Mutating a nanobody against a Mesorhizobium head decoration protein

The target is a head decoration protein from an unclassified Mesorhizobium, or possibly one domain of it. The site is a patch made mostly of strands and loops.

Target sequence: MWTENVALVAHEGRHAAEFILSEGNGHISRDLGKAGATLAPGAVVKLSGNKLVSYDGTGTVAGIMMYDCVDDAIVTFIVRKAEVNGKLLTSTEQTSGEIDAGAIAGLLALGIAVR

Starting nanobody: QVQLQESGGGLVQPGGSLRLSCAASGTSHNMYYMGWYRQAPGKERELVASIIDDEDTYYAESVEGRFTISRDNVKNTLYLQMNSLKPEDTAMYYCRDDQRGSWGQGTQVTVSS

Predicted structure:
């Protein structure tokens, strides 16, 4: 049973992680992963093999990218216990700048609330 | 636009130590992901260590406990301290800006008795 203390994480200036509204203490909301492509902040991702790639409406959502990165980089990404601004997220299947229902449902299943 | 220059490589005996440096220029911020990679003759380039957002580090299993990645954000310099060196650590070592994909030129480390 998770008991949560939520801390606002903010970066100043031109920031990659602006989509985060709140997340768990001590960055318990984050894991390390390996990038399998060039990825941008706010990209909803899935695992393809052992690498993170953009969520394309298929497979299981793994989380959300925090910063831009290139292929093979070791990165941190949001995987649980967070609230996020859905308008700042992206997925491969976007229309009018909004992420798809599958991405939203996948994030909810991880314990990431999309606002 | 980021330019990276490695230094500190050389010839060392097994069990010895070296400290690699990677000086970055062309930007002073937004380098959240940086890493050291190496390539031995006839092998693919492999990740050795990463530093993530100044708080987290990652090490390949083959170097964990022996190598330490760090950086000095004032000097914009990434470091790799390599202790207890083994012949299998012989490789060209590269630093990389893992956000933008820029590589340094590399510095040779040779561990030989």
């Amino acid at each position: 049973m998770w008991t949560e203390n939520v801390a606002l994480v903010a970066h100043e200036g031109r920031h990659a992680a602006e989509f985060i509204l709140s997340e768990g203490n001590g960055h318990i909301s984050r894991d390390l992963g390996k990038a399998g492509a060039t990825l941008a902040p706010g990209a909803v991702v899935k695992l393809s093999g052992n690498k993170l790639v953009s969520y394309d409406g298929t497979g299981t959502v793994a989380g959300i990218m925090m910063y831009d990165c290139v292929d093979d980089a070791i990165v941190t990404f949001i995987v649980r216990k967070a609230e996020v601004n859905g308008k700042l997220l992206t997925s491969t299947e976007q229309t009018s700048g909004e992420i798809d229902a599958g991405a939203i449902a996948g994030l909810l299943a991880l314990g990431i609330a999309v606002r | 636009q980021v330019q990276l220059q490695e230094s500190g490589g050389g010839l060392v005996q097994p069990g010895g130590s070296l400290r690699l440096s990677c000086a970055a220029s062309g930007t002073s911020h937004n380098m959240y992901y940086m890493g050291w990679y190496r390539q031995a003759p006839g092998k693919e380039r492999e990740l050795v260590a990463s530093i993530i957002d100044d708080e987290d580090t990652y090490y390949a299993e083959s170097v964990e406990g022996r190598f330490t990645i760090s950086r000095d954000n004032v000097k914009n310099t990434l470091y790799l301290q390599m202790n207890s060196l083994k012949p299998e650590d012989t490789a060209m070592y590269y630093c990389r800006d893992d956000q933008r994909g820029s590589w340094g030129q590399g510095t040779q480390v040779t561990v030989s008795s």

Nothing here is measured in a lab: structures and outcomes alike come from computational prediction. Numbering runs sequentially along each chain, with no antibody scheme, and residues belong to the nanobody unless marked as the target's.

In the starting model, CDR1 lies against target Y67, while CDR2 and framework residue L47 gather around target I74. CDR3 follows the target loop from D68 to D71. Each mutant is built on, and compared with, the best design so far, called the incumbent.

R96N, in CDR3, is predicted to be severely damaging. R96 donates a hydrogen bond to the backbone of target D71, and with asparagine there the nanobody can no longer be placed reliably. Asparagine probably falls short of that backbone, and it lacks the positive charge that suits an acidic loop.

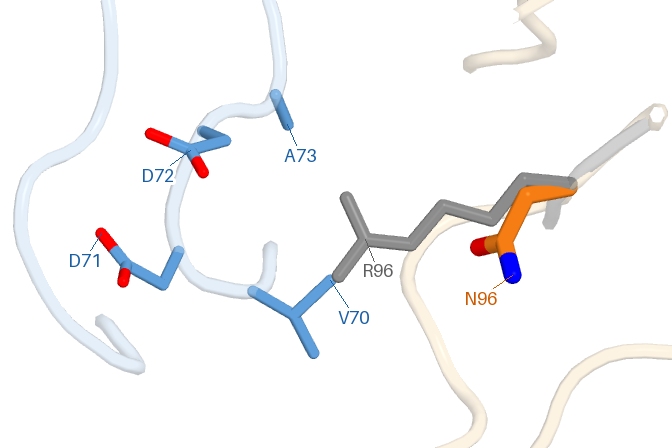
R96N on the incumbent's pose near target V70 to A73, with the old side chain gray, the new one orange and target residues blue. These views use one predicted model apiece and draw its polar contacts as dashes; only those that persist from model to model count as bonds in the text.

S50T with D53S, both in CDR2, comes out far behind in the prediction. In the incumbent, S50 sits against target I74 and D53 just grazes target Y67; the mutant's placement is uncertain. Threonine's extra methyl may crowd the isoleucine, but its effect cannot be separated from the loss of the aspartate.

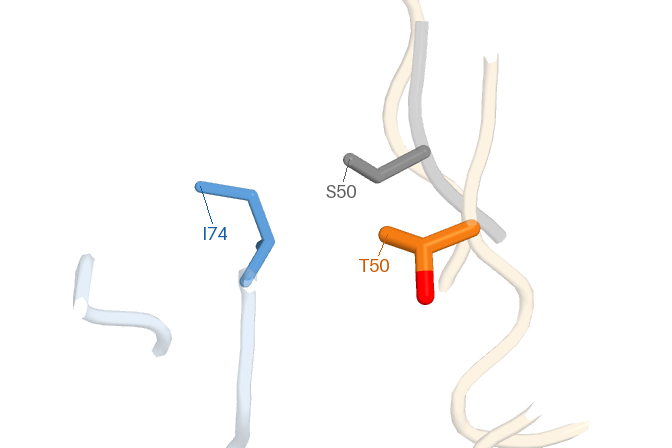
S50T beside target I74.

Pairing S50D in CDR2 with R96G in CDR3 is computed to be unfavorable. No dependable complex emerges. Aspartate would bring a charge against the nonpolar target I74, and glycine removes the side chain that reaches the backbone of target D71. Either could account for the decline.

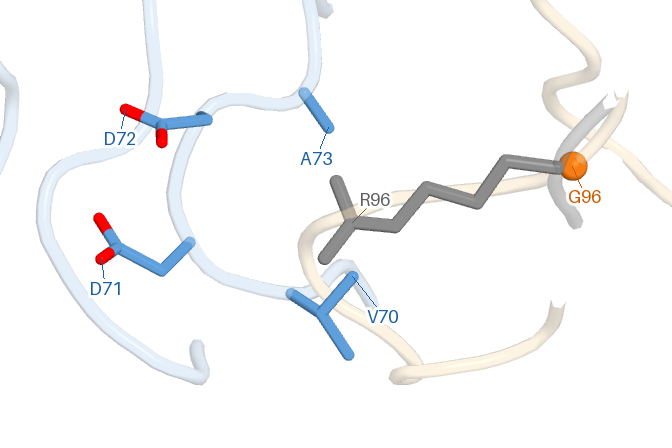
R96G on the incumbent's pose, with target V70, D71, D72 and A73.

With Y33H in CDR1 and Q99D in CDR3, the modelled interaction gets much weaker. Y33 lies across target Y67, C69 and V75 and hydrogen-bonds to the backbone of target T76, while Q99 bonds to both the side chain and backbone of target D68. The mutant has no clear binding geometry. Histidine is probably too short to fill the tyrosine's role, and the new aspartate would face a like charge.

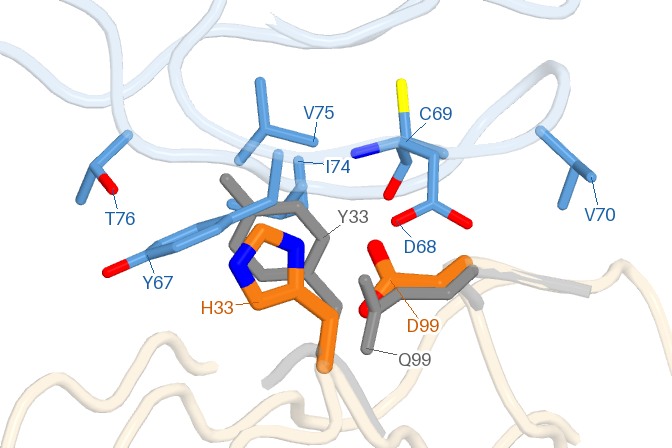
Y33H and Q99D on the incumbent's pose, among target Y67, D68, C69, V75 and T76.

The mutant carrying E55G in CDR2 and G101A in CDR3 underperforms in silico. Alanine rests against target V70, which glycine only skims, but position 55 gives up its hydrogen bond to target H27. That loss, or a floppier CDR2, may outweigh the added packing, though the alanine could carry a cost of its own.

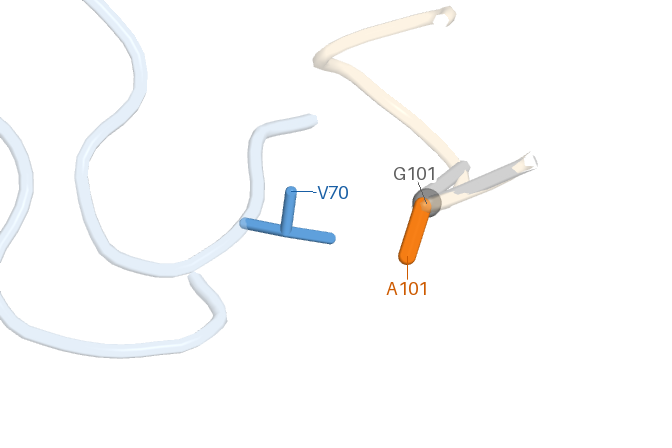
G101A beside target V70, with the earlier nanobody laid onto the mutant's pose.

D98M plus R100V, both in CDR3, is computed to be strongly unfavorable. D98 makes a backbone-to-backbone hydrogen bond with target V70 and leans on target A73, whereas R100 only brushes target V70. Methionine could in principle keep the backbone bond, so the mutant's failure to settle on the target may reflect added bulk or a reshaped loop.

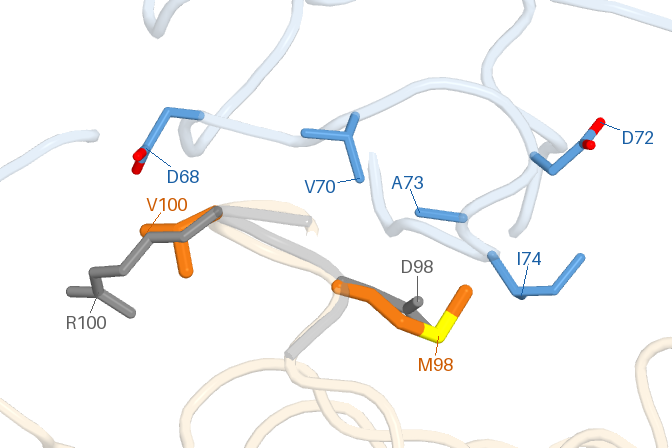
D98M and R100V on the incumbent's pose, near target D68, V70 and A73.

G101R alone, in CDR3, falls far behind in the prediction. The glycine makes only glancing contact with target V70, yet replacing it leaves the docking unresolved. There may be too little room for arginine, or the loop may depend on a backbone shape that glycine adopts most easily.

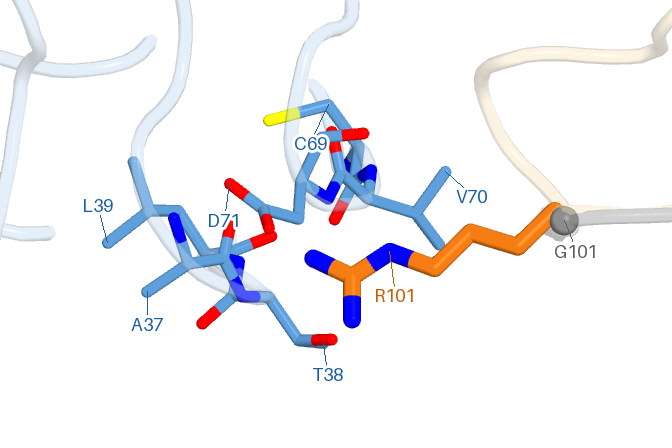
G101R on the incumbent's pose, with target A37 to L39 and C69 to D71.

E55N in CDR2 together with R96K in CDR3 is predicted to be very damaging. The original residues hydrogen-bond to target H27 and the backbone of target D71, respectively, and the mutant yields no trustworthy arrangement. Lysine keeps the positive charge, which hints that arginine's reach and flat, hydrogen-bonding tip matter, although E55N may share the blame.

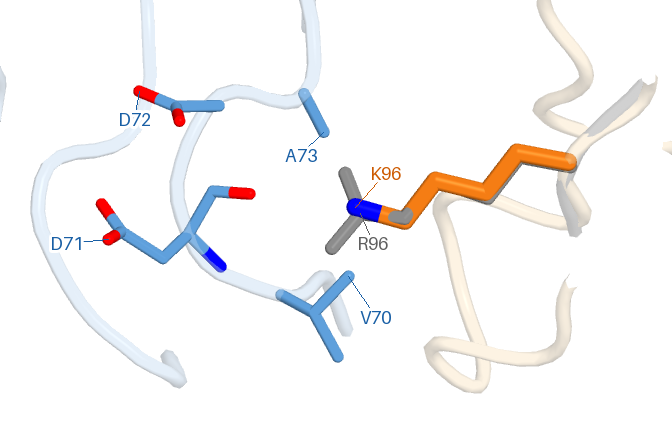
R96K on the incumbent's pose, facing target V70 to A73.

Combining R96N and D98Y in CDR3 makes the modelled interaction far weaker. Both positions normally hold the target's backbone, at D71 and V70, and the mutant's contacts cannot be read with confidence. R96N is predicted to be severely damaging by itself, so this says little about the tyrosine.

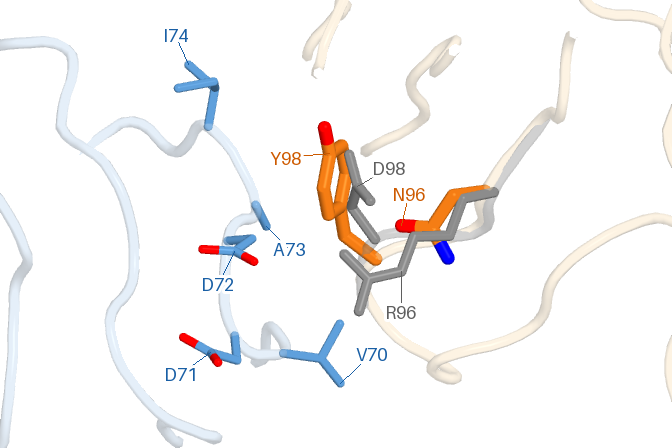
D98Y and R96N on the incumbent's pose, alongside target V70 to I74.

Y32R with Y33W, in CDR1, underperforms badly in silico. Both tyrosines press against target Y67, and without them the model finds no convincing fit. Arginine gives up an aromatic ring, while tryptophan is bulkier than tyrosine and lacks the hydroxyl that probably reaches the backbone of target T76.

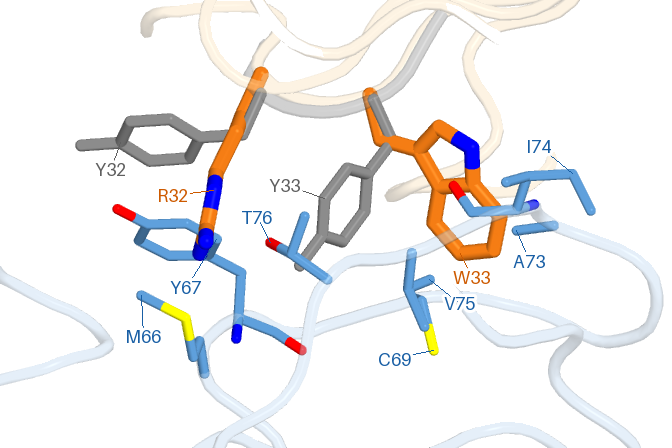
Y33W and Y32R on the incumbent's pose, around target M66, Y67, C69, V75 and T76.

S28T with N30H, also in CDR1, is predicted to be advantageous, and both mutations enter the incumbent. Position 28 has no lasting contact with the target before or after, and position 30 gains only a faint touch on target E12. These contacts do not explain the gain; an effect on the shape of CDR1 is possible.

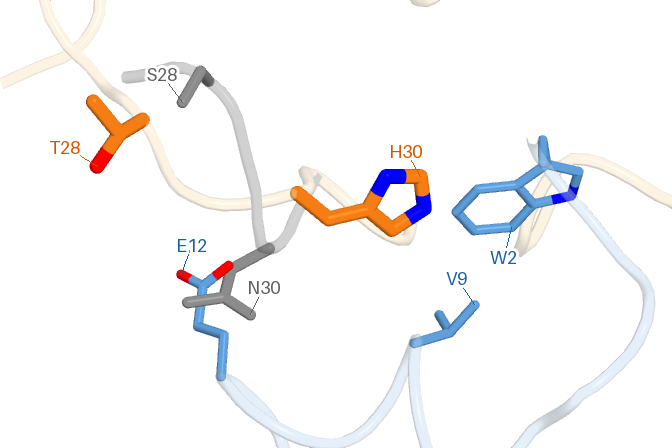
N30H and S28T near target W2, V9 and E12, with the earlier nanobody laid onto the mutant's pose.

I52L plus D53E, in CDR2, comes out ahead in the prediction and becomes the incumbent. Leucine keeps isoleucine's contacts with target L32, I74 and T76 and adds target V75. Where D53 scarcely reaches target R30, E53 forms a salt bridge with it, lies against target Y67 and T76, and hydrogen-bonds to that threonine. Elsewhere, Q99 loses its bond to the backbone of target D68. Glutamate's extra methylene plausibly supplies the missing reach, and leucine's branching may suit the strand better, but neither is tested alone.

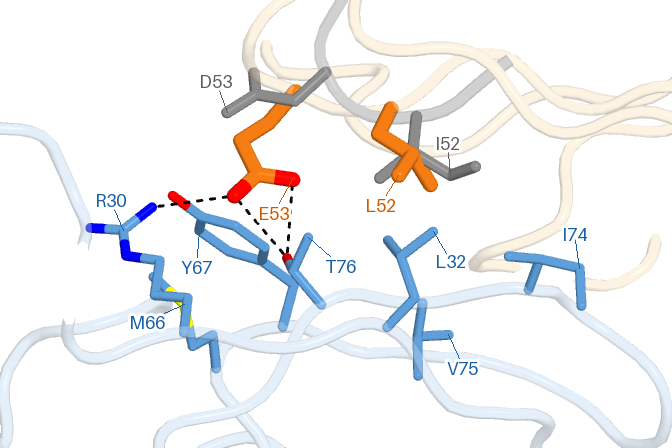
I52L and D53E with target R30, L32, Y67 and I74 to T76.

L52Y, in CDR2, is computed to be highly unfavorable. Leucine nestles among target L32, I74, V75 and T76, and with tyrosine the complex becomes ill-defined. Since isoleucine and leucine both fit, the likely problem is a long, rigid ring in a space suited to a medium aliphatic side chain.

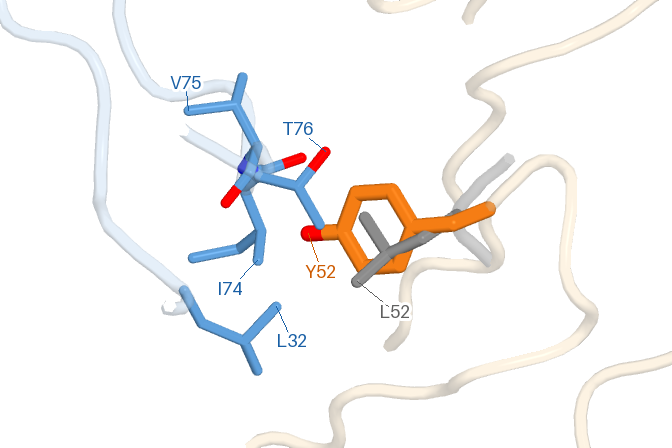
L52Y on the incumbent's pose, among target L32, I74, V75 and T76.

With Y33R in CDR1 and G101N in CDR3, the modelled interaction weakens sharply. Y33 now hydrogen-bonds to both the side chain and backbone of target T76 while covering target Y67, C69 and V75. A charged, flexible arginine seems a poor substitute on that largely nonpolar patch, and asparagine may disturb CDR3 near target V70. The mutant's position is too uncertain to tell these apart.

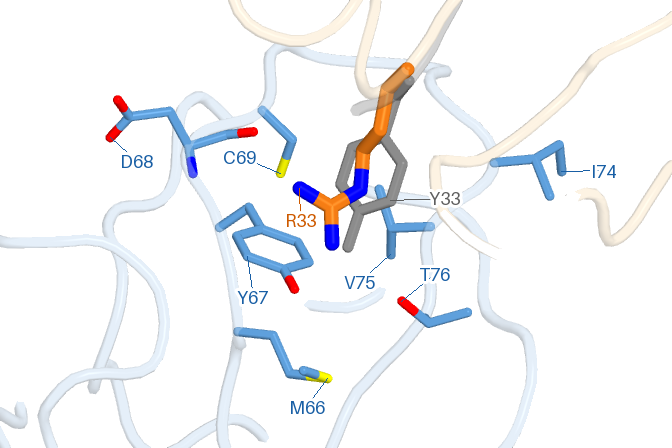
Y33R on the incumbent's pose, with target M66 to C69 and I74 to T76.

Y32Q in CDR1 with D98G in CDR3 lands far behind in the prediction. No reliable binding mode remains. Glutamine removes the ring that meets target Y67. Glycine removes the side chain next to target A73 and may loosen the stretch of backbone that pairs with target V70.

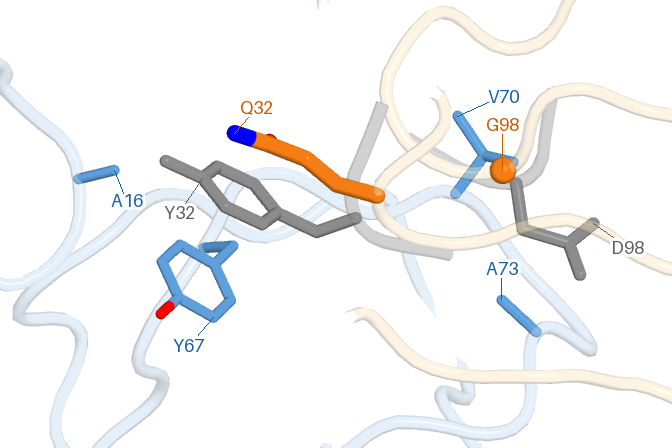
Y32Q and D98G on the incumbent's pose, near target A16, Y67, V70 and A73.

D56I, in CDR2, outperforms the incumbent in silico and is carried forward. Aspartate has no persistent partner on the target, whereas isoleucine settles against target L32. Across the interface, Q99 also picks up a hydrogen bond to target D68. The gain belongs to this single mutation, most likely because a nonpolar side chain extends the hydrophobic contact around the target's leucine.

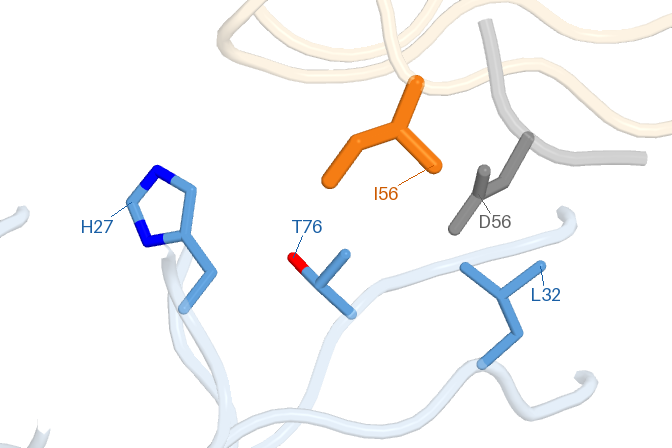
D56I with target H27, L32 and T76.

H30N, a reversion in CDR1, combined with G101E in CDR3 is computed to be unfavorable. Neither residue at position 30 holds a contact here. Glutamate lies against target V70, and Q99 trades its bond to the side chain of target D68 for one to the backbone. An added negative charge beside the acidic loop may be costly, but so may the loss of histidine.

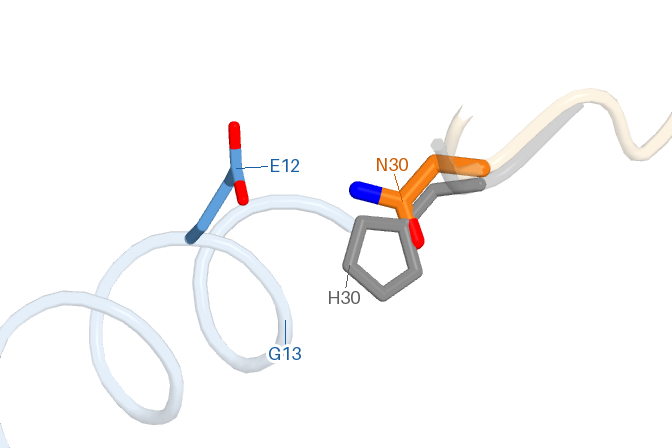
H30N near target E12 and G13.

H29L in CDR1 with E55D in CDR2 is predicted to be tolerated, leaving the outcome about level, so the incumbent stays. Leucine just grazes target E12. E55 no longer has a regular contact at this stage, and aspartate makes none either. Y58 loses touch with target L32, and Q99 again shifts its bond to the backbone of target D68, with little net effect.

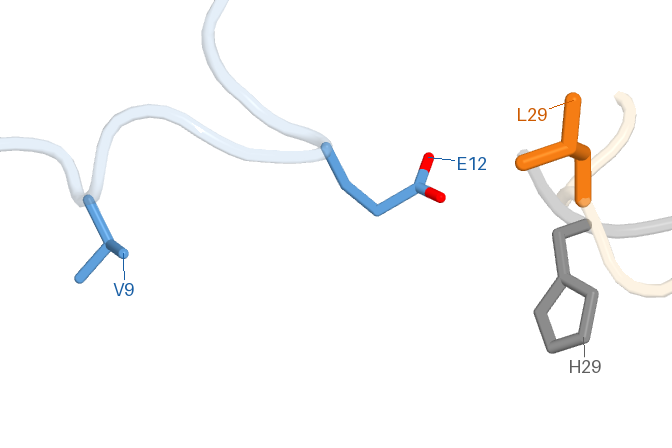
H29L near target V9 and E12.

Y32W in CDR1 paired with D98G in CDR3 underperforms by a wide margin in silico. In the incumbent, Y32 rests on target Y67, while D98 pairs backbones with target V70 and lies against target A73; the mutant cannot be positioned with any certainty. Tryptophan keeps an aromatic face but may be too large for the spot. D98G also does poorly alongside Y32Q, which casts suspicion on a loosened CDR3, though position 32 could equally need its tyrosine.

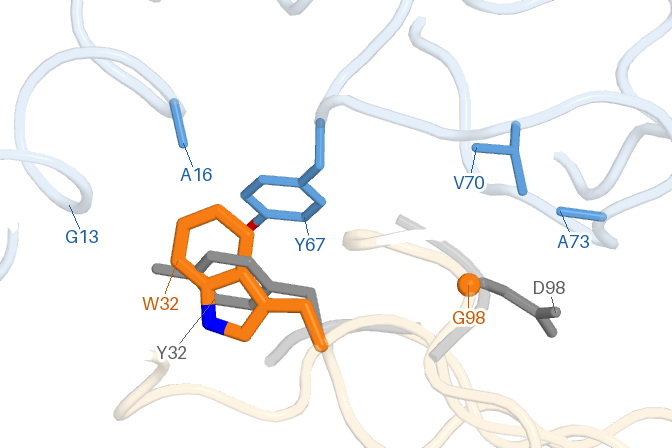
D98G and Y32W on the incumbent's pose, near target G13, A16, Y67, V70 and A73.

The best design overall is the D56I mutant, which carries S28T, N30H, I52L, D53E and D56I. It comes out far ahead of the starting nanobody in the prediction, and its interface is modelled with confidence.

Final sequence: QVQLQESGGGLVQPGGSLRLSCAASGTTHHMYYMGWYRQAPGKERELVASILEDEITYYAESVEGRFTISRDNVKNTLYLQMNSLKPEDTAMYYCRDDQRGSWGQGTQVTVSS

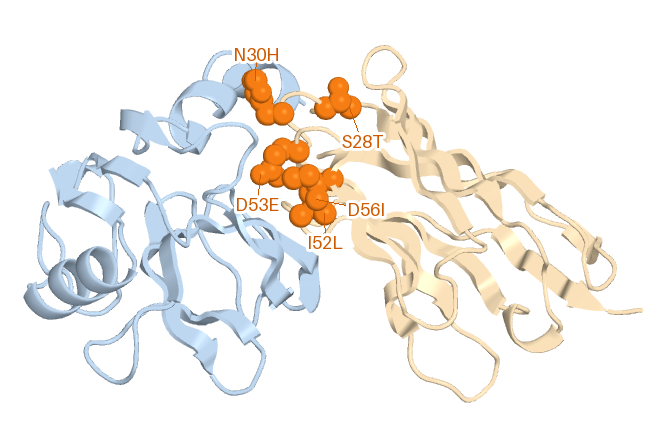
The whole final complex, with the target pale blue, the nanobody pale orange and side chains that differ from the start as orange spheres.

Against this target, the predictions favor keeping the CDR1 tyrosines: Y32 against target Y67, and Y33 spanning target Y67, C69 and V75 while hydrogen-bonding to target T76. In CDR3 they favor a polar grip on the acidic loop, with R96 reaching the backbone of target D71, D98 pairing backbones with target V70, and the neutral amide of Q99 meeting target D68. Of these positions only 96 is mutated alone, so the case for the others rests on their contacts and on double mutants.

CDR2 offers the clearest room for predicted gains. Medium aliphatic side chains suit the target's nonpolar strands, with L52 on target I74 to T76 and I56 on target L32. L47, the small S50 and Y58 complete the cover over target I74. At the polar edge, the favored design has a glutamate at 53, long enough to pair with target R30, and D54 hydrogen-bonding to target H27. Positions 29 and 55 appear to allow some variation.

The predictions argue against an aromatic ring like tyrosine's at 52, a shorter replacement for R96, and arginine at 101. Every mutant that replaces Y32, Y33, S50, D98 or G101 also falls behind, even when a new side chain at 101 adds contact with target V70. The predictions favor leaving that core intact and extending the contacts of CDR2 beside it.